# Designing a nanobody against a bacterial ASCH domain

A tryptophan, with its broad, flat ring, marks this site on a bacterial ASCH domain-containing protein. The site also takes in a helical stretch of mixed charged and nonpolar residues and several loops.

Target: METHKKALSIRQPWAWLIANGYKDIENRSWSTSFRGEFFIHASKGMTGKEYQQCLDFLDLLRRDATVALPIIHLPDKKSLNFGGIVGAATLTACVTQSDSPWFTGGFGFVLENPRVLPFIPCRGELQFFYPSY

Starting nanobody: QVQLVESGGGLVQAGGSLRLSCAASGFTFGSYSMWWYRQAPGKEREWVAAINNSGSRTWYADSVKGRFTISRDNAKNTVYLQMNSLKPEDTAVYYCNVRDDLGDYGYGSYWGQGTQVTVSA

Predicted starting complex, target first:
Amino acid sequence: METHKKALSIRQPWAWLIANGYKDIENRSWSTSFRGEFFIHASKGMTGKEYQQCLDFLDLLRRDATVALPIIHLPDKKSLNFGGIVGAATLTACVTQSDSPWFTGGFGFVLENPRVLPFIPCRGELQFFYPSY
Amino acid sequence: QVQLVESGGGLVQAGGSLRLSCAASGFTFGSYSMWWYRQAPGKEREWVAAINNSGSRTWYADSVKGRFTISRDNAKNTVYLQMNSLKPEDTAVYYCNVRDDLGDYGYGSYWGQGTQVTVSA
């Protein structure tokens, strides 16, 4: 893996949704001028409550007639990877408004070219960082 | 510190109406989606309505669609739930919720203390 590519820590199961091409916006309270490819780093830990809140969000989207949502089979907690690189995507824009159903407020990082990568355990850091592995 | 304070619950006969309020503080209210949940005795907490940051989009669970209306006033940092045509099945403690979808450092979920709604036959 290239040592010069940045990563962004994203909590599961949201990291899985991005890597598998369902979620095209990552929401953050901070803006960025960074553009380009980055590793999707799955944060350590996820509570059952956090998992359920993601299920509630998916249920909300399914009930929205204006949203063309594919069938999503969200992995259970035991099938998700944590504390390492799980994929990659390309940040193409940082917006404060979007018609994407995945935009929920703050700054939306618009993502393209998502893909799943073999899992690589490594530490996460705040914001964009260079991973050590 | 994030605080959410629900009010407006009470006892009402079936077919009646109530308006719940949730006063928010400790965060940039206008930047976040807001949710109403409810929990009936012996049941899991379930979402009933949600509203995006600007108030331009709303969502409802099938069980309340057409009877409940969620709204917000960003100048007053308040989210509302207008509940019409109430049924005994709507009896629950109602909670407002802000979910920090912003994935910054800790995916937070903040809840109010709840307000009891009791609908008698």
């Amino acid at each position: 893996m290239e040592t010069h590519k940045k990563a962004l820590s994203i909590r599961q199961p949201w990291a899985w949704l991005i890597a598998n091409g369902y979620k095209d916006i990552e929401n953050r309270s901070w803006s960025t001028s960074f553009r380009g490819e980055f590793f999707i780093h799955a944060s350590k830990g996820m509570t059952g409550k956090e998992y359920q809140q993601c299920l509630d969000f998916l249920d909300l989207l399914r009930r929205d007639a204006t949203v063309a949502l594919p069938i999503i089979h969200l992995p259970d907690k035991k099938s998700l990877n944590f504390g390492g690189i799980v994929g990659a995507a390309t940040l193409t824009a940082c917006v404060t408004q979007s018609d994407s159903p995945w935009f929920t407020g703050g700054f939306g990082f618009v993502l393209e070219n998502p893909r799943v990568l073999p899992f690589i355990p490594c530490r996460g850091e705040l914001q964009f960082f260079y991973p050590s592995y | 510190q994030v605080q959410l304070v629900e009010s407006g619950g009470g006892l009402v006969q079936a077919g009646g109406s109530l308006r719940l309020s949730c006063a928010a503080s400790g965060f940039t209210f206008g930047s976040y989606s807001m949710w109403w949940y409810r929990q009936a005795p012996g049941k899991e907490r379930e979402w009933v309505a949600a509203i995006n940051n600007s108030g331009s989009r709303t969502w409802y669970a099938d069980s309340v669609k057409g009877r409940f209306t969620i709204s917000r006033d960003n100048a007053k940092n308040t989210v509302y739930l207008q509940m019409n045509s109430l049924k005994p099945e709507d009896t629950a403690v109602y909670y407002c919720n802000v979910r920090d979808d912003l994935g910054d450092y800790g995916y937070g979920s903040y809840w109010g203390q709840g307000t009891q709604v009791t609908v008698s036959a």

The structures here are computed, and every effect comes from a model's assessment of the predicted interface, not from measurement. Numbering runs sequentially along each chain, not by an antibody scheme.

At the start, the binder's third recognition loop, CDR3, reaches that tryptophan, Trp14. The binder's Trp35, Trp47 and Trp59 lie along the target's surface from Asp56 to Asp64. Each mutant is compared with the reference, the leading design at that point.

## The CDR3 loop

What happens when the binder's Gly103 is changed to Leu?

Result: Computed binding goes down. The glycine grazes the target's Asn27 and Arg28, whereas leucine finds no lasting partner, and the binder's Asp100 ends up near the like-charged target Glu50. The loop may need glycine's flexibility here.

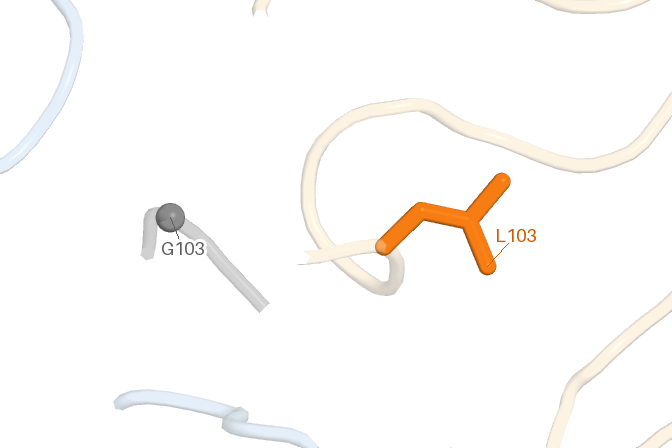
Gly103 to Leu, with the old binder laid onto the new pose, the old residue gray and the new one orange; target residues, blue in these close-ups, are too distant to be drawn. The close-ups each come from a single predicted structure, whose polar contacts are dashed; the discussion ignores those that don't recur across predictions.

What does Tyr107 to Arg do in the same loop?

Result: Predicted affinity rises, and this mutant becomes the reference. Tyrosine rests against the target's Arg11 and Trp14 and hydrogen-bonds to the latter, while arginine only brushes the target's Glu50. The binder's Asp104 also loses its hydrogen bond to target Trp30. Opposite charges may help, but such thin contacts hardly explain the gain.

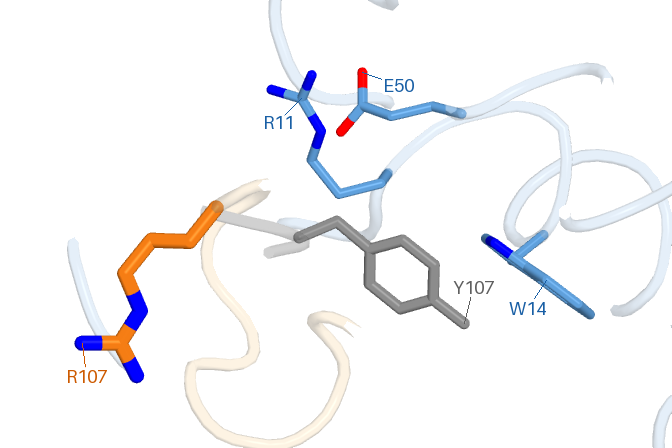
Tyr107 to Arg, beside the target's Arg11, Trp14 and Glu50.

How does the binder respond to Arg107 to Phe?

Result: Predicted affinity falls sharply. The model can no longer place the binder with confidence, so there are no new contacts to interpret. Losing arginine's faint touch on the target's Glu50 seems too little to account for this.

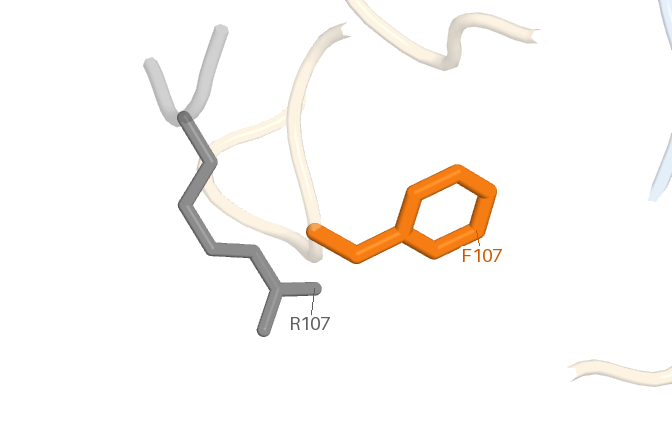
Arg107 to Phe, laid onto the earlier design's pose, with no target residue near enough to draw.

## CDR1 and CDR3 at the helix and the Thr104 loop

What follows from Trp35 to Lys in the binder's CDR1?

Result: The mutation is predicted to weaken binding greatly, and no reliable pose emerges. Tryptophan covers the target's Asp56, Phe57 and Leu60. Lysine could in principle pair with the aspartate, but a slim, charged chain is probably a poor cover for the two nonpolar residues.

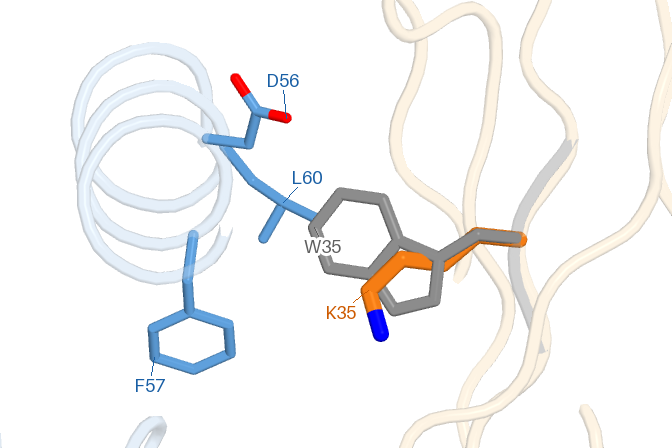
Trp35 to Lys, laid onto the earlier design's pose, with the target's Asp56, Phe57 and Leu60.

What is the effect of Asp101 to Asn in CDR3?

Result: Computed binding goes down. Aspartate makes only glancing contact with the target's Thr104, and asparagine keeps none, although the binder's Tyr105 now leans on target Arg11. The two side chains are nearly the same shape, which suggests that the negative charge matters.

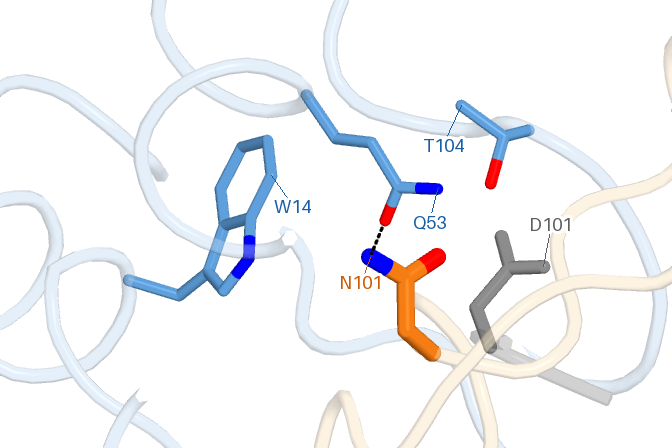
Asp101 to Asn, with the target's Trp14, Gln53 and Thr104.

How does Ser31 to Gly in CDR1 fare?

Result: Predicted affinity falls. Both residues make the same main-chain hydrogen bond with the target's Gly106, so the contacts offer no explanation. Glycine may leave the binder's loop too loose.

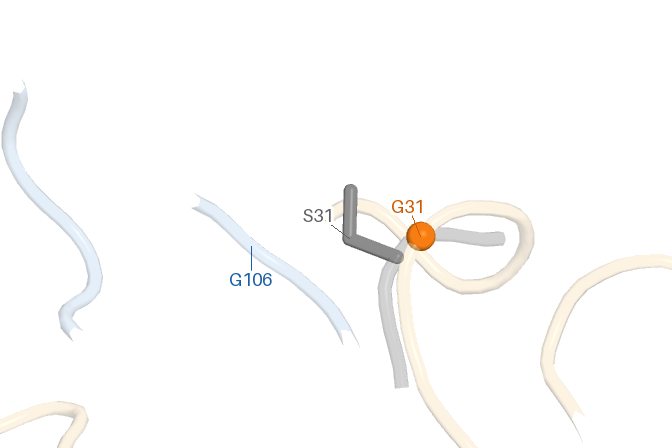
Ser31 to Gly, next to the target's Gly106.

What about Asp101 to Leu in CDR3?

Result: This mutation is predicted to weaken binding. A light touch on the target's Thr104 gives way to an equally light one on its Ser29. Leucine, like asparagine, removes the charge, which may be their shared drawback.

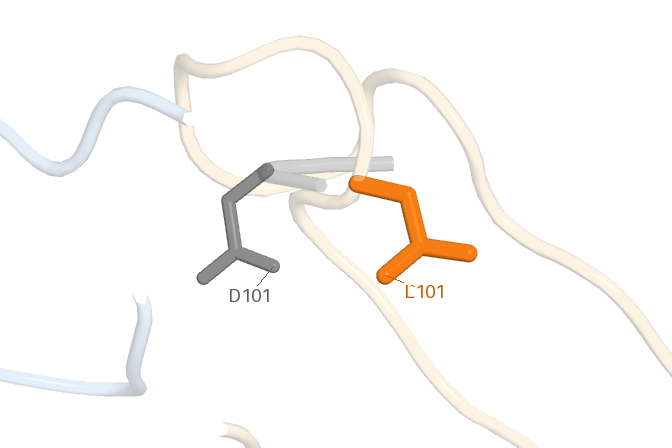
Asp101 to Leu, with the old binder laid onto the new pose and no target residue within drawing range.

What comes of Ser33 to Gln in CDR1?

Result: Computed binding goes up, making this mutant the reference. The main-chain hydrogen bond with the target's Thr104 persists. Serine's additional hydrogen bond to that residue's backbone is replaced by glutamine lying against the threonine, so the longer side chain plausibly fills the space better.

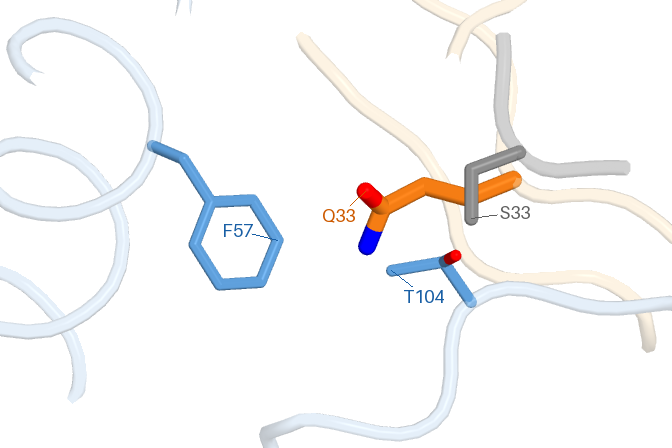
Ser33 to Gln, with the target's Phe57 and Thr104.

With Gln33 in the binder, what does Arg107 to Phe do?

Result: Predicted affinity is essentially unchanged, and Arg107 stays. In this reference, arginine forms a salt bridge with the target's Glu50 but also presses against the like-charged target Arg11. Phenylalanine holds no contact, so an attraction and a repulsion may vanish together. The contrast with the earlier test shows that a mutation's effect can depend on the rest of the binder.

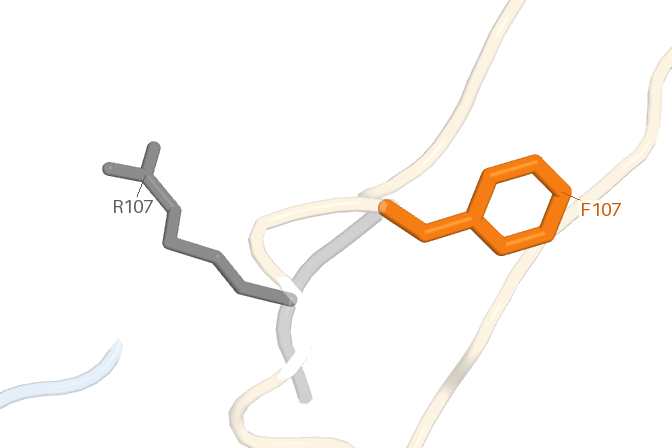
Arg107 to Phe, with the old binder laid onto the new pose and no target residue close enough to show.

What if the binder's Gln33 is changed to Asn?

Result: Computed binding goes down steeply. Asparagine keeps both the main-chain bond and the packing with the target's Thr104, while the binder's Trp47 loses touch with target Arg63. The local contacts do not explain so large a drop, though the shorter side chain may seat the binder differently.

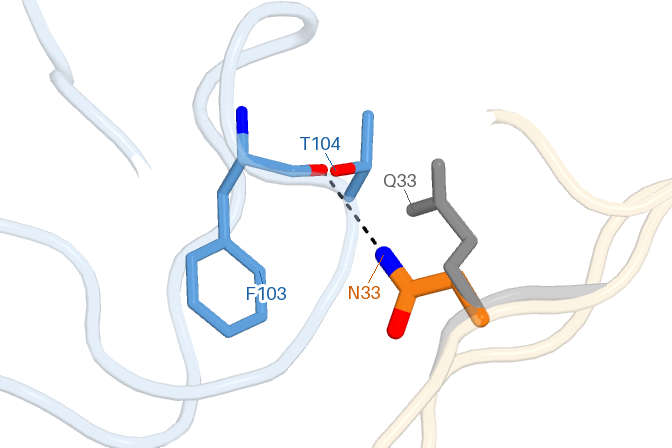
Gln33 to Asn, with the old binder laid onto the new pose, near the target's Phe103 and Thr104.

## The surface around Trp14 and Ser29

How does the binder take Tyr32 to Asp, Asp101 to Leu, Leu102 to Val and Asp104 to Glu together?

Result: Predicted affinity falls a long way, and the binder's placement becomes uncertain. In the reference, Tyr32 lies over the target's Gly105 and Gly106, and Asp101 meets target Arg28 and bonds to Ser29 through the backbone. The binder's Leu102 and Asp104 only skim the region around that serine. No one mutation can be singled out, although Leu101 has already lowered computed binding alone.

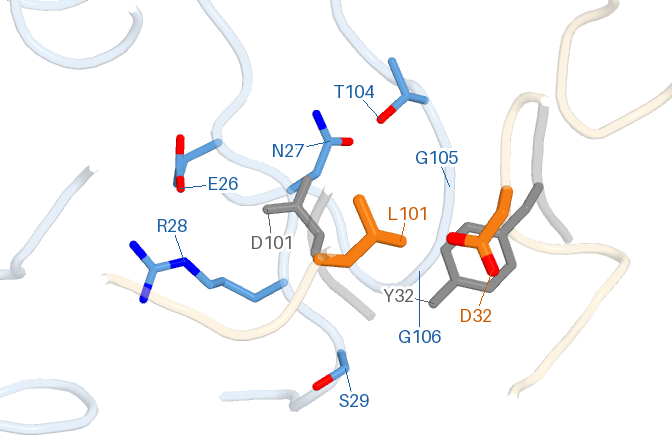
Asp101 to Leu and Tyr32 to Asp, with the target's Glu26 to Ser29 and Thr104 to Gly106.

What do Arg99 to Val, Leu102 to Ala, Arg107 to Phe and Ser109 to Gln do jointly in CDR3?

Result: The set is predicted to strengthen binding, and all four pass into the reference. The binder settles differently. Val99 nestles against the target's Trp14 and Phe57, where arginine had engaged Gln53. Ala102 meets target Arg28 instead of skimming Ser29, and Gln109 hydrogen-bonds to target Glu50, where serine had bonded to Gln53. Phe107 gives up arginine's contacts and makes no lasting ones.

Elsewhere, the binder's Val98 gains a backbone hydrogen bond to target Gln53, and its Asp101 reaches target Trp14 and Lys23, while its Tyr37 leaves target Asp56. Valine suits an aromatic patch, but the credit belongs to the whole set.

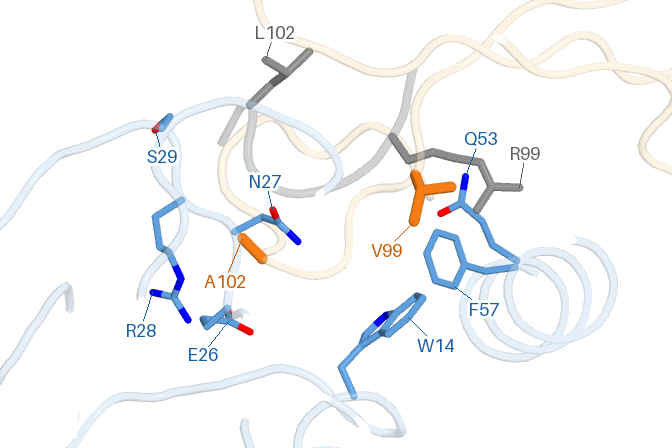
Arg99 to Val and Leu102 to Ala, with the target's Trp14, Glu26 to Ser29, Gln53 and Phe57.

What happens with Val99 to Lys in the binder?

Result: Computed binding goes down heavily. Lysine lies against the target's Gln53, much as arginine did, leaving Trp14 and Phe57. As the binder repositions, its Val98 and Asp101 lose the contacts just gained. New ones, from binder Tyr37 to target Asp56 and binder Tyr105 to target Leu126, do not compensate. This arrangement seems to depend on a compact nonpolar residue at position 99.

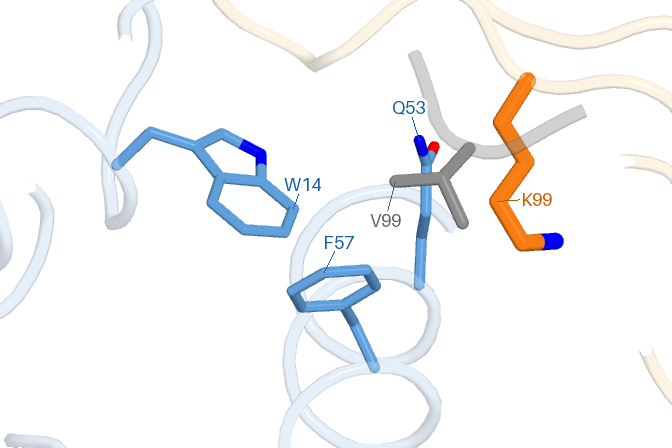
Val99 to Lys, with the target's Trp14, Gln53 and Phe57.

What does Asp104 to Ala do in CDR3?

Result: Computed binding stays about level, and Asp104 is retained. Aspartate touches the target's Arg28 and hydrogen-bonds to the side chain and backbone of its Ser29. Alanine does none of this, and the binder's Val99 also slips off target Trp14. These hydrogen bonds may be worth little more than those water would supply.

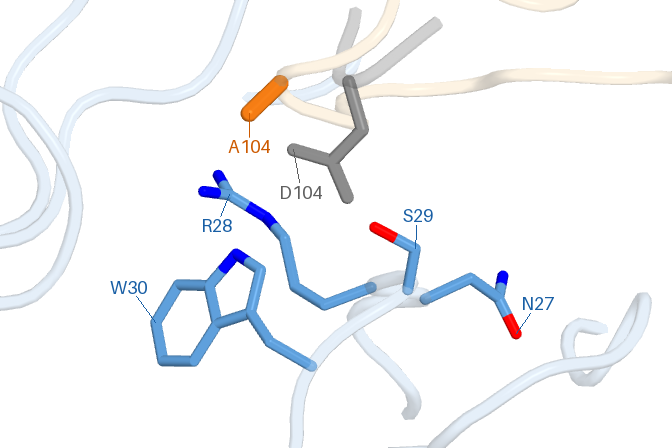
Asp104 to Ala, beside the target's Asn27, Arg28, Ser29 and Trp30.

What is the combined effect of Tyr32 to Gln, Ala102 to Val, Tyr105 to Thr and Gly108 to Ser in the binder?

Result: Predicted affinity falls. Gln32 only grazes the target's Thr104, where tyrosine covered Gly105 and Gly106. Position 102 loses target Arg28, position 105 moves from target Ser29 to Leu126, and position 108 loses its faint contact with target Lys49 and Gln53. The binder shifts, its Tyr37 returning to target Asp56 and its Val99 leaving target Trp14 and Phe57. That departure may contribute, but the four mutations cannot be separated.

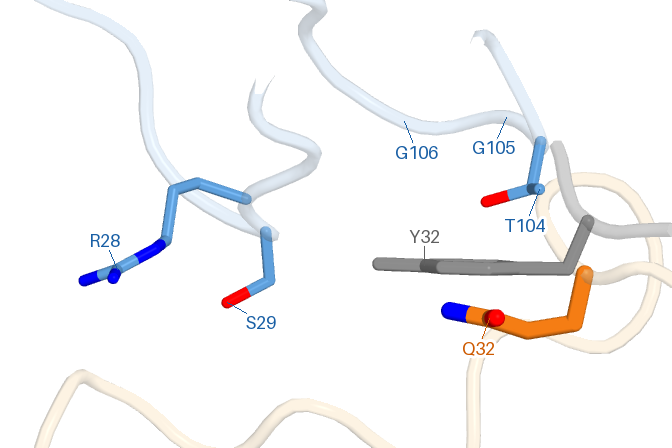
Tyr32 to Gln, with the target's Arg28, Ser29 and Thr104 to Gly106.

How does a binder with Gln33 to Met, Asn53 to Ser, Asp101 to Leu and Ala102 to Leu compare?

Result: The combination is predicted to weaken binding. Met33 spreads onto the target's Phe57 and Leu60 but loses the main-chain bond with Thr104. In CDR2, position 53 trades faint contacts with target Thr96 and Phe103 for others with Thr104 and Gly105. Leu101 lies against target Trp14, Phe57 and Thr104, giving up aspartate's salt bridge to Lys23 and hydrogen bond to Asn27. Leu102 moves from target Arg28 to Asn27, Ser29 and Gly105.

The binder also shifts, pulling its Tyr32 off the target's glycines. The added nonpolar contact apparently fails to repay these losses, though no single mutation is isolated.

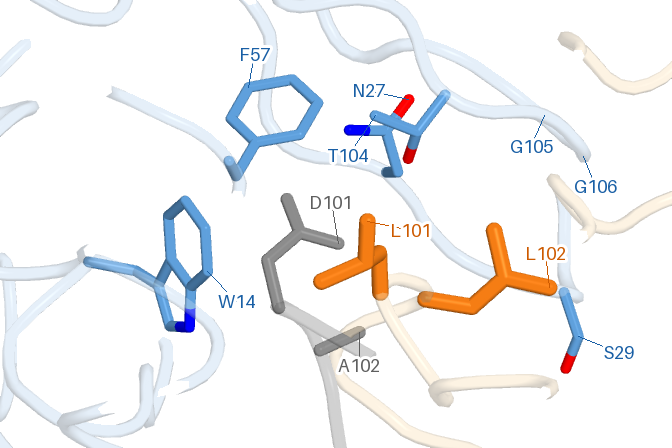
Asp101 to Leu and Ala102 to Leu, with the target's Trp14, Asn27, Ser29, Phe57 and Thr104 to Gly106.

## The whole interface

The best design overall differs from the start by Ser33 to Gln, Arg99 to Val, Leu102 to Ala, Tyr107 to Phe (by way of Arg) and Ser109 to Gln. Its predicted affinity is far higher, and its interface is modelled with confidence.

Final nanobody: QVQLVESGGGLVQAGGSLRLSCAASGFTFGSYQMWWYRQAPGKEREWVAAINNSGSRTWYADSVKGRFTISRDNAKNTVYLQMNSLKPEDTAVYYCNVVDDAGDYGFGQYWGQGTQVTVSA

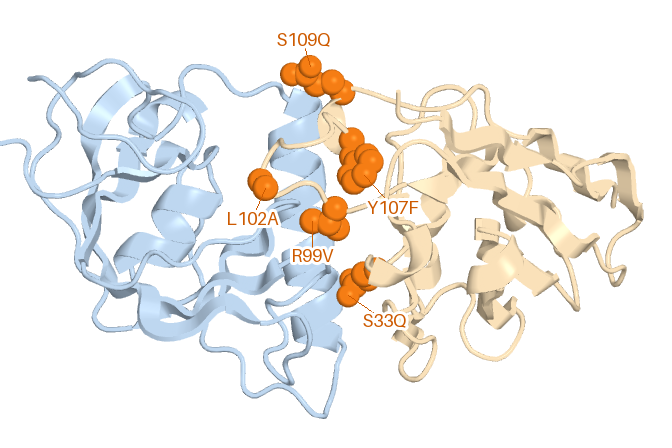
The whole final complex, with the target pale blue, the binder pale orange and the side chains that differ from the start as orange spheres.

## What this target wants

The predictions favor broad aromatic cover for the target's Asp56, Phe57 and Leu60, supplied by the binder's Trp35. Binder Trp47, Arg57, Trp59 and Asp62 extend the interface toward target Arg63, Asp64 and Thr66, though they are never varied here.

Along the target's Thr104 to Gly106 loop, the favored design pairs backbones through binder Ser31 and Gln33, with Tyr32 lying over the glycines. In CDR3, the predictions favor a compact nonpolar residue at 99 against target Trp14 and Phe57, and an acidic one at 101, which reaches target Lys23 and Asn27. Binder Asp104 appears replaceable, position 107 depends on context, and Ala102 and Gln109 are supported only as part of a set.

The substitutions to avoid in the binder, as modelled, are lysine at 35 or 99, asparagine at 33, glycine at 31, leucine at 103, and loss of the negative charge at 101.